A nanobody against the PH domain of PLEKHO1

The target is the PH domain of bovine pleckstrin homology domain-containing family O member 1 (PLEKHO1).

Target sequence: PPEKVGWVRKFCGKGIFREIWKNRYVVLKGDQLYISEKEVKDEKNIQEVFDLSDYEKCEELRKSKSRSKKNHSKFTLAHSKQPGNTAPNLIFLAVSPEEKESWINALNSAIT

Starting nanobody, numbered sequentially along the chain: EVQLVESGGGLVQAGGSLRLSCVASGINFSTSWLAWYRQPPGNERDWVATIVGKYPYYADSVKGRFTVSRDNAKNTLYLQMNSLEPEDTATYYCWDMDSDIWGQGTLVTVSS

Structure prediction before any mutation:
């Protein structure tokens, strides 16, 4: 059984006028992070798979005086700085600040 | 332009129930991430509940007592609040994460 599952918004780049965020279903199982556009129930669904051994930490966005509650729900999975590591940093918006903390704890535990 | 209008607040005795409504316009309601926040007197806005499609998420302080739901045909987000306690006293706000727009708020006062 997976350690944690749920919906997030994933940062997918900057457009001309705004950041691009896409809905993603995330499954943390063991040291693997599965990311998909739909709730994944079988292998036929297209997924991105990230090996947590390529990552060093998960942390919240640095505290801000911003009025936007979005910043209280942002978290980043940072790749390790080892030679040959091509894994991208991943930036997410959780459904809430509490859910953000839950993801951070789960991912850091899995990295460790 | 995005508009969110809350209603349903009022004065209620501890143990009572209220149902809040938030009518949304100017958003793609079916794909939006909508949330309830509350602001107790003299405090910051705290997250209460979020609904993503059919998946509700709740703050620990309200689990089992509050139910968030949506009616896509009416572009309306609901919060059913049961077993109300004096600490639930707050102005309740509807929030659309995508637009970062808040409603005007509806006051809930729970007397002991």
């Amino acid at each position: 059984p997976p350690e944690k599952v749920g919906w997030v918004r994933k940062f997918c780049g900057k457009g001309i006028f705004r950041e691009i965020w896409k809905n993603r279903y995330v499954v943390l199982k063991g040291d693997q992070l599965y990311i998909s556009e739909k709730e994944v129930k079988d292998e036929k669904n297209i997924q991105e798979v990230f090996d947590l051994s390529d990552y060093e930490k998960c942390e919240e966005l640095r505290k801000s005086k911003s009025r936007s509650k979005k910043n209280h729900s942002k978290f980043t999975l940072a790749h390790s700085k080892q030679p040959g590591n091509t894994a991208p940093n991943l930036i997410f918006l959780a459904v809430s600040p509490e859910e953000k903390e839950s993801w951070i704890n789960a991912l850091n535990s899995a990295i460790t | 332009e995005v508009q969110l209008v809350e209603s349903g607040g009022g004065l209620v005795q501890a143990g009572g129930s209220l149902r809040l409504s938030c009518v949304a316009s100017g958003i793609n309601f079916s794909t939006s991430w909508l949330a309830w926040y509350r602001q107790p007197p003299g405090n910051e806005r705290d997250w209460v509940a979020t609904i993503v499609g059919k998946y509700p998420y709740y703050a620990d302080s309200v689990k089992g007592r509050f139910t968030v739901s949506r009616d896509n045909a009416k572009n309306t987000l609901y919060l059913q609040m049961n077993s109300l306690e004096p600490e639930d006293t707050a102005t309740y706000y509807c929030w659309d994460m995508d637009s970062d727009i808040w409603g005007q708020g509806t006051l809930v006062t729970v007397s002991s």

All structures and effects on binding here are computed predictions, not measurements.

Bearing V52I+Y57H+D98I+D100K, the binder is predicted to bind far less strongly than the starting design, its parent. In the parent, V52 and Y57 contact target W7, D98 forms a salt bridge with target R9, and D100 hydrogen-bonds to target S68. The mutant has no reliable placement. Losing two acids near basic target residues may hurt, but the four replacements cannot be separated.

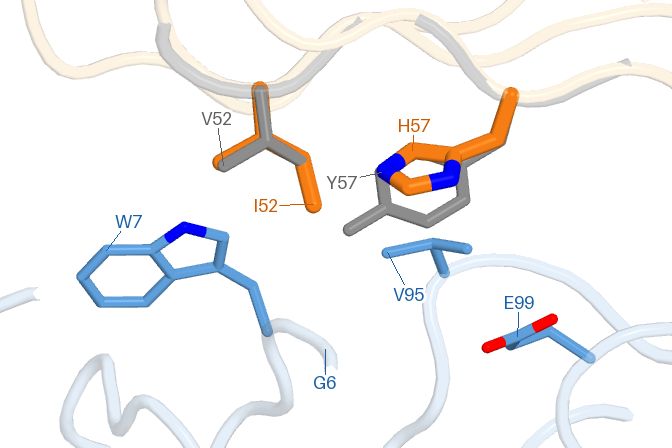
Y57H and V52I laid onto the parent's pose near target W7, V95 and E99, with old side chains gray, new ones orange and target residues blue. Here and below, any dashes link polar atoms that lie close in one sampled model; only those that persist from model to model count as bonds in the text.

W33Y on the binder sends predicted binding far below the parent's. This CDR1 tryptophan lies against target W7, V8, R9 and V95 and hydrogen-bonds to target N23. With tyrosine, no convincing complex emerges, suggesting that a smaller aromatic ring cannot cover the same surface.

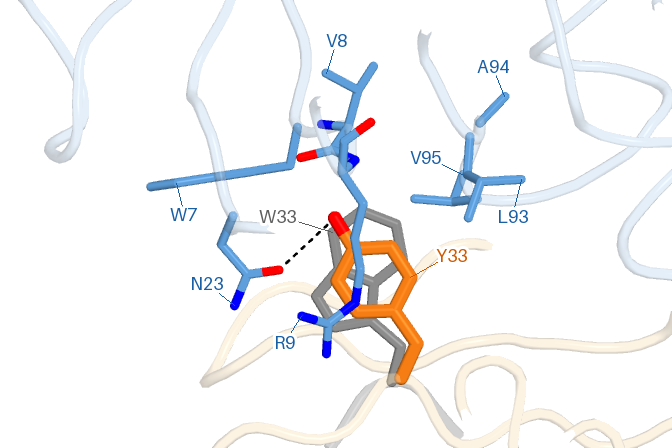
W33Y among target W7, V8, R9, N23 and V95.

The predicted consequence of D100A is greatly weakened binding. Alanine cannot make the hydrogen bond from this CDR3 position to target S68, and the mutant's pose becomes uncertain. One bond seems a thin explanation for so large a loss.

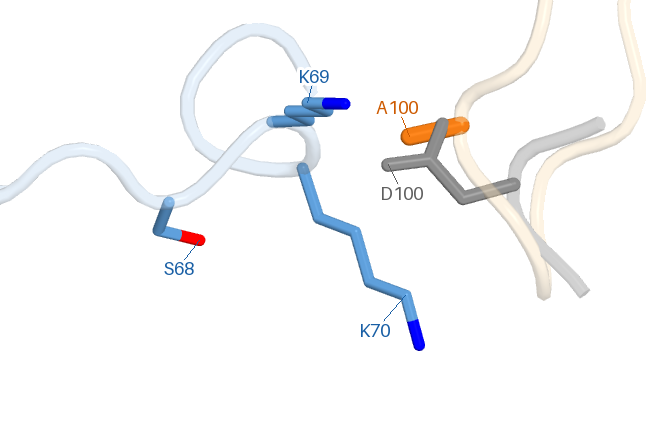
D100A beside target S68, K69 and K70.

What D100S does to modelled binding is weaken it. Although serine can form hydrogen bonds, it loses the one to target S68 and only grazes target K70. A hydroxyl is apparently an incomplete substitute for the carboxylate.

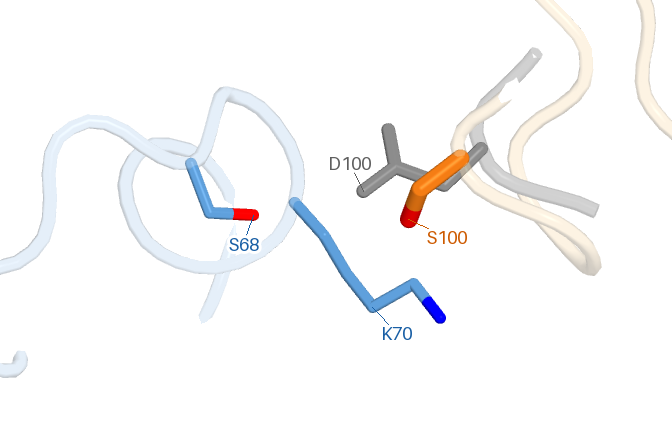
D100S beside target S68 and K70.

Y57Q, within the binder's CDR2, is predicted to favor binding. Glutamine keeps the hydrogen bond to the backbone of target W7 and the contact with target V95, but leaves target E99. Binder W47 gains contact with target V95, while binder T50 loses its bond to that residue's backbone. These exchanges do not clearly explain the gain. This mutant becomes the parent.

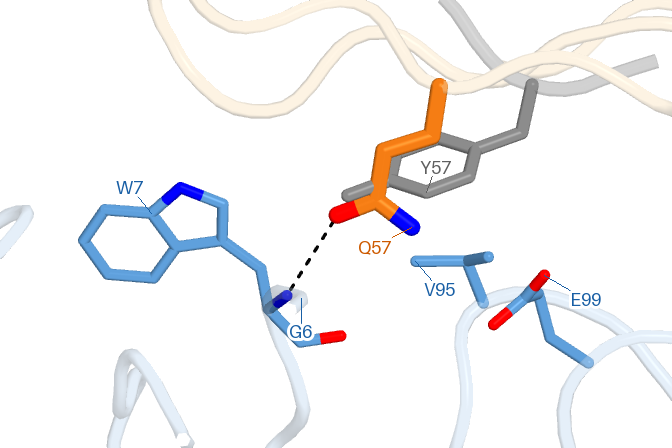
Y57Q near target W7, V95 and E99.

Bearing T31E+G53D+Y55M+Q57W, the binder is expected to bind more strongly than the parent. Where T31 only brushed target R9, E31 makes a backbone hydrogen bond to it. Position 53 still has no lasting contact, M55 gives up the tyrosine's packing against target W7 and E39, and W57 rests on target V95 without the glutamine's hydrogen bond.

The pose shifts too: binder Y37 and R45 leave target K69, binder W95 meets target H72, and binder T50 regains its bond to target V95. No single replacement can take the credit, and all four pass into the new parent.

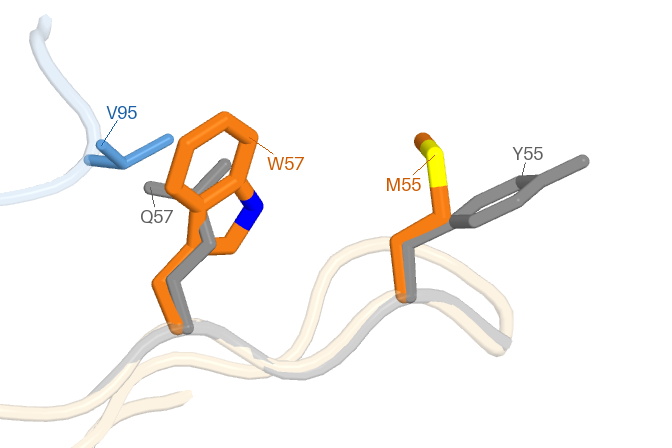
Q57W and Y55M with target V95, the old binder laid onto the new pose.

W57A on the binder brings computed binding sharply down from the parent's. Alanine hardly reaches target V95, where the tryptophan rested. The binder moves, and its W95 loses target H72 and S73. Since glutamine also served at position 57, reach may matter more than aromatic character.

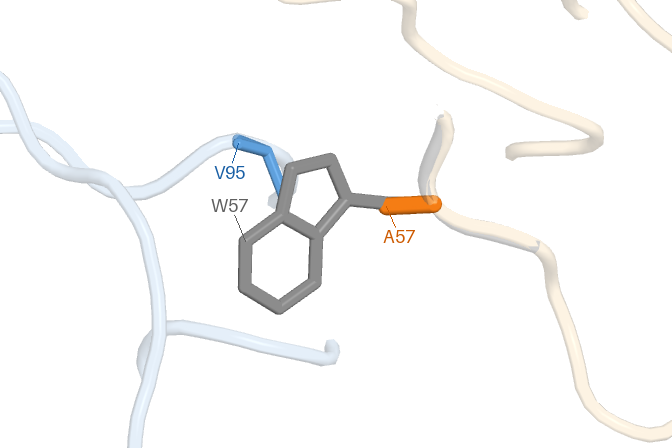
W57A with target V95, the old binder laid onto the new pose.

The expected consequence of D100E is much weaker binding. In this parent D100 has no persistent partner, whereas glutamate hydrogen-bonds to target S68 and forms a salt bridge with target K70. However, the pose shifts, taking binder W95 off target H72 and S73 and placing binder D60 near the like charge of target E98. The new bonds may come at the price of a poorer overall fit.

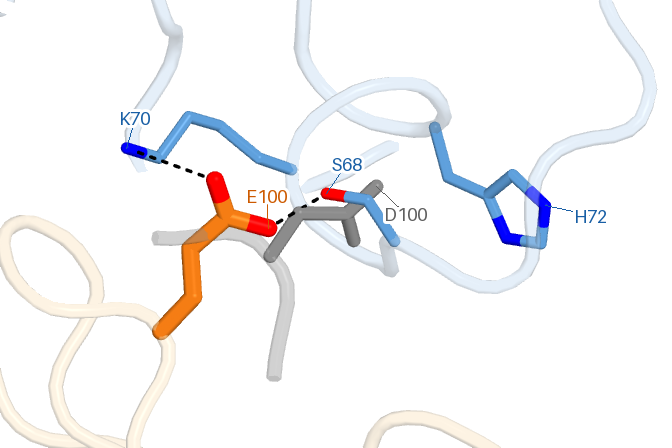
D100E near target S68, K70 and H72.

What S32V+T50I+W95F+D98H does to predicted binding is weaken it severely. V32, like the serine, only skims target R9. I50 loses the hydrogen bond to target V95, and F95 loses target H72 and S73. H98 lies against target R9, W21 and L93 but lacks the salt bridge. The pose changes, and any of these losses could contribute.

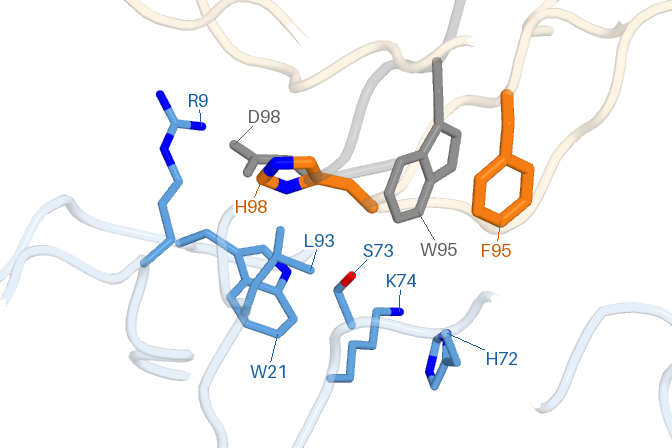
D98H and W95F with target R9, W21, H72, S73, K74 and L93.

T50N+W95Y+D98E+D100E, within the binding region, disfavors binding in the prediction. N50 keeps the bond to target V95, E98 keeps the salt bridge to target R9, and E100 adds one to target K74. Yet Y95 retains little of the tryptophan's packing, and binder W33 loses its bond to target N23. Preserving charge pairs appears insufficient, though no replacement is individually implicated.

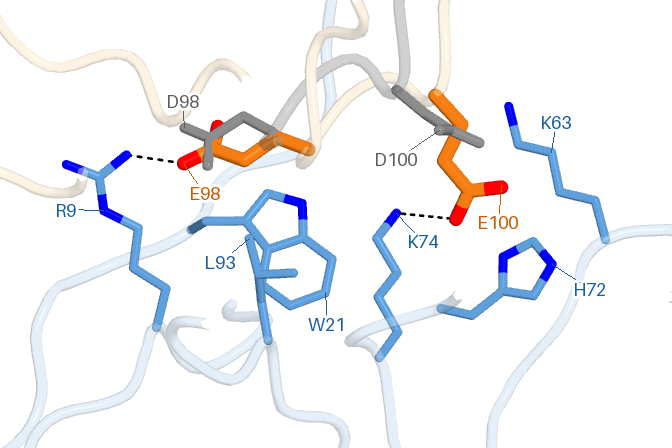
D98E and D100E with target R9, W21, K63 and K74.

Bearing D100L, the binder is modelled as binding far less strongly. Leucine makes only glancing contact with target E19, W21 and L93. In the altered pose, binder E31 loses its bond to target R9 and binder W95 leaves target H72 and S73. The aspartate, despite having no steady partner, may support the parent's orientation indirectly.

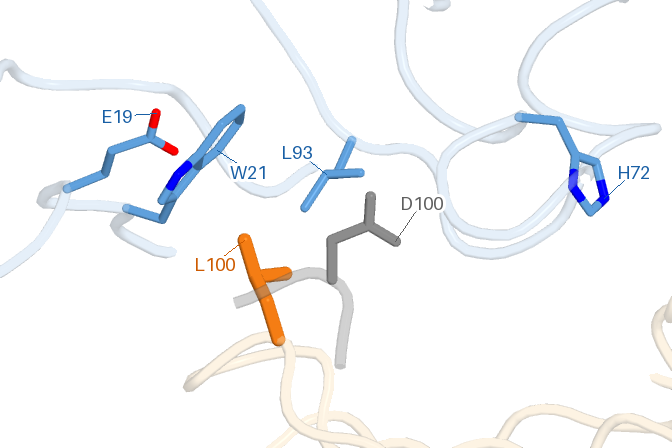
D100L near target E19, W21, H72 and L93.

W95R on the binder puts predicted binding far below the parent's. Arginine hydrogen-bonds to the backbone of target N71 but gives up the packing against target H72 and S73. A broad ring probably suits this lysine-rich stretch of the target better than a flexible positive side chain.

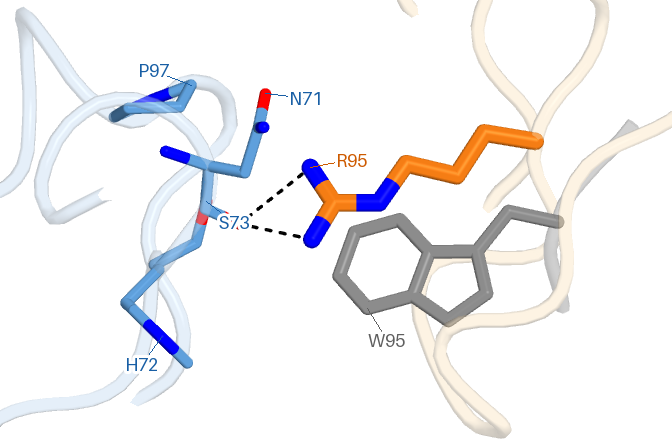
W95R near target N71, H72, S73 and P97.

The computed consequence of D98R is greatly weakened binding. The parent's aspartate pairs with target R9 and rests against target W21, whereas the mutant cannot be placed with confidence. Repulsion between the two arginines is a likely cause.

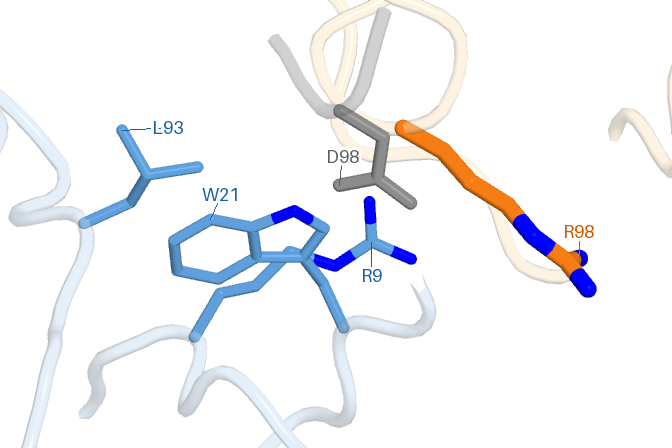
D98R with target R9, W21 and L93.

What S32D does to predicted binding is strengthen it. Serine only brushed target R9, but aspartate forms a salt bridge with target R18. Binder I27 and N28 also engage that arginine, through packing and a backbone hydrogen bond respectively, so the new charge appears to draw more of CDR1 into the interface. This mutant becomes the parent.

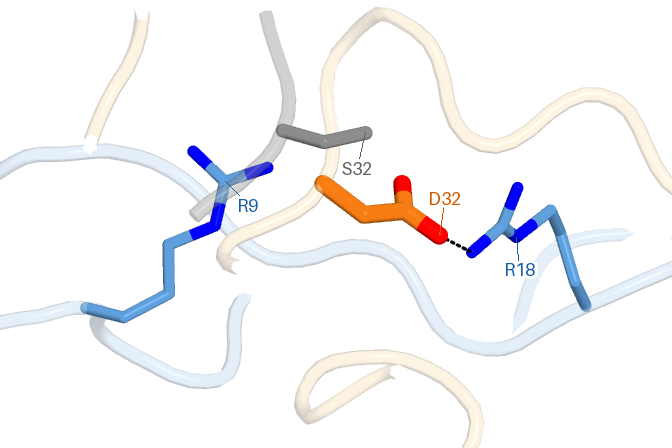
S32D with target R9 and R18.

D100Y, within the binder's CDR3, is predicted to disfavor binding. In the new parent, D100 forms a salt bridge with target K63. Tyrosine instead lies against target W21 and K74 and hydrogen-bonds to the latter, while binder W95 loses target S73 and binder M97 loses target L93. Even a new salt bridge from binder D96 to target R18 apparently fails to compensate.

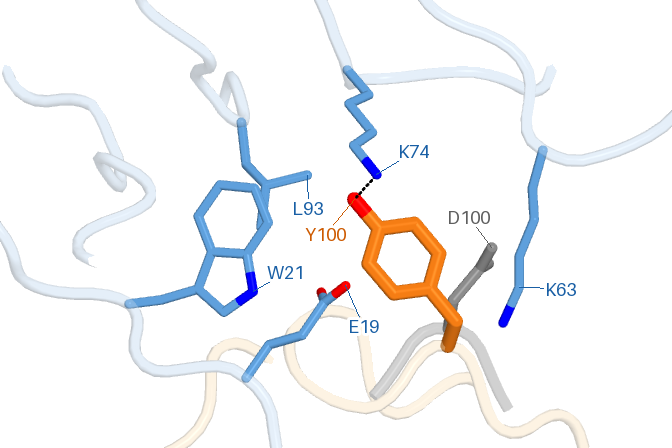
D100Y near target W21, K63, K74 and L93.

Bearing D100Q, the binder is expected to bind less strongly. The neutral amide loses the salt bridge to target K63 and merely grazes target S73, K74 and L93. Binder I27 and N28 also release target R18, so part of the cost may arise in CDR1.

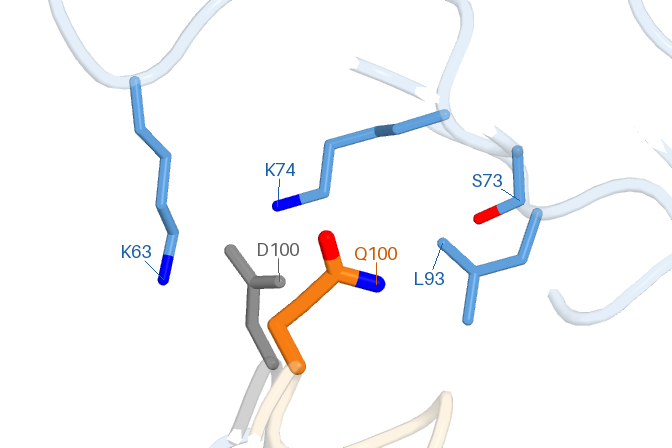
D100Q near target K63, S73, K74 and L93.

D98Y on the binder takes modelled binding steeply down from the parent's. The aspartate pairs with target R9 and engages target W21 through packing and a backbone hydrogen bond. Tyrosine yields no dependable pose, plausibly because a bulky neutral ring cannot replace that charge pair.

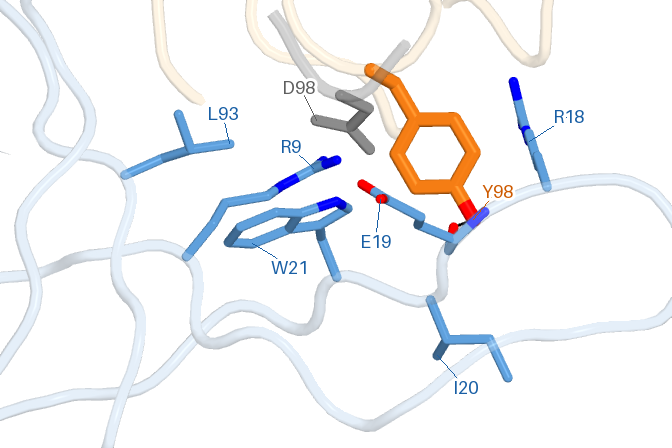
D98Y among target R9, R18, W21 and L93.

The best design overall is the S32D mutant, which carries T31E+S32D+G53D+Y55M+Y57W relative to the start. It is predicted to bind far more strongly than the starting nanobody, and its interface is modelled with confidence.

Final sequence: EVQLVESGGGLVQAGGSLRLSCVASGINFSEDWLAWYRQPPGNERDWVATIVDKMPWYADSVKGRFTVSRDNAKNTLYLQMNSLEPEDTATYYCWDMDSDIWGQGTLVTVSS

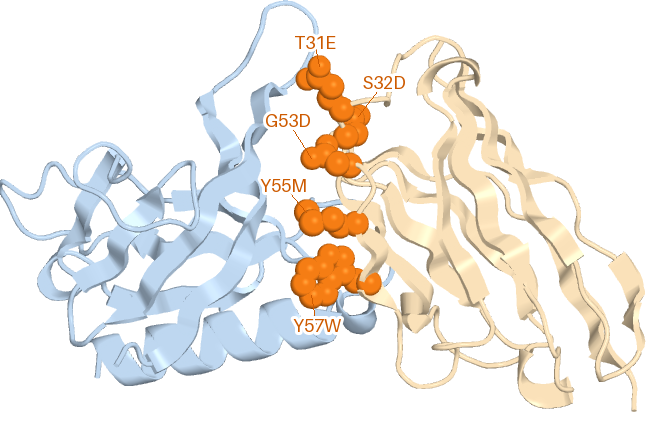
The whole final complex, with the target pale blue, the binder pale orange and side chains that differ from the start as orange spheres.

The predictions favor a binder that meets this target's basic residues with short acids: D98 for target R9, D32 for target R18 and D100 for target K63. Aspartate at 100 outperforms every alternative tried, even though its contacts vary between parents. The predictions also favor broad rings, with binder W33 over target V8, R9 and V95, and binder W95 against target S73. Binder position 57 appears to need enough length to reach target V95, whose backbone also bonds to binder T50. The binder's framework completes the site, with Y37 and R45 at target N71 and W47 on target S96 and P97.

The changes to avoid in the binder, by these predictions, are a smaller ring at 33, alanine at 57, arginine at 95, and a positive or bulky neutral residue at 98. A new local contact is best judged by what it displaces elsewhere in the interface.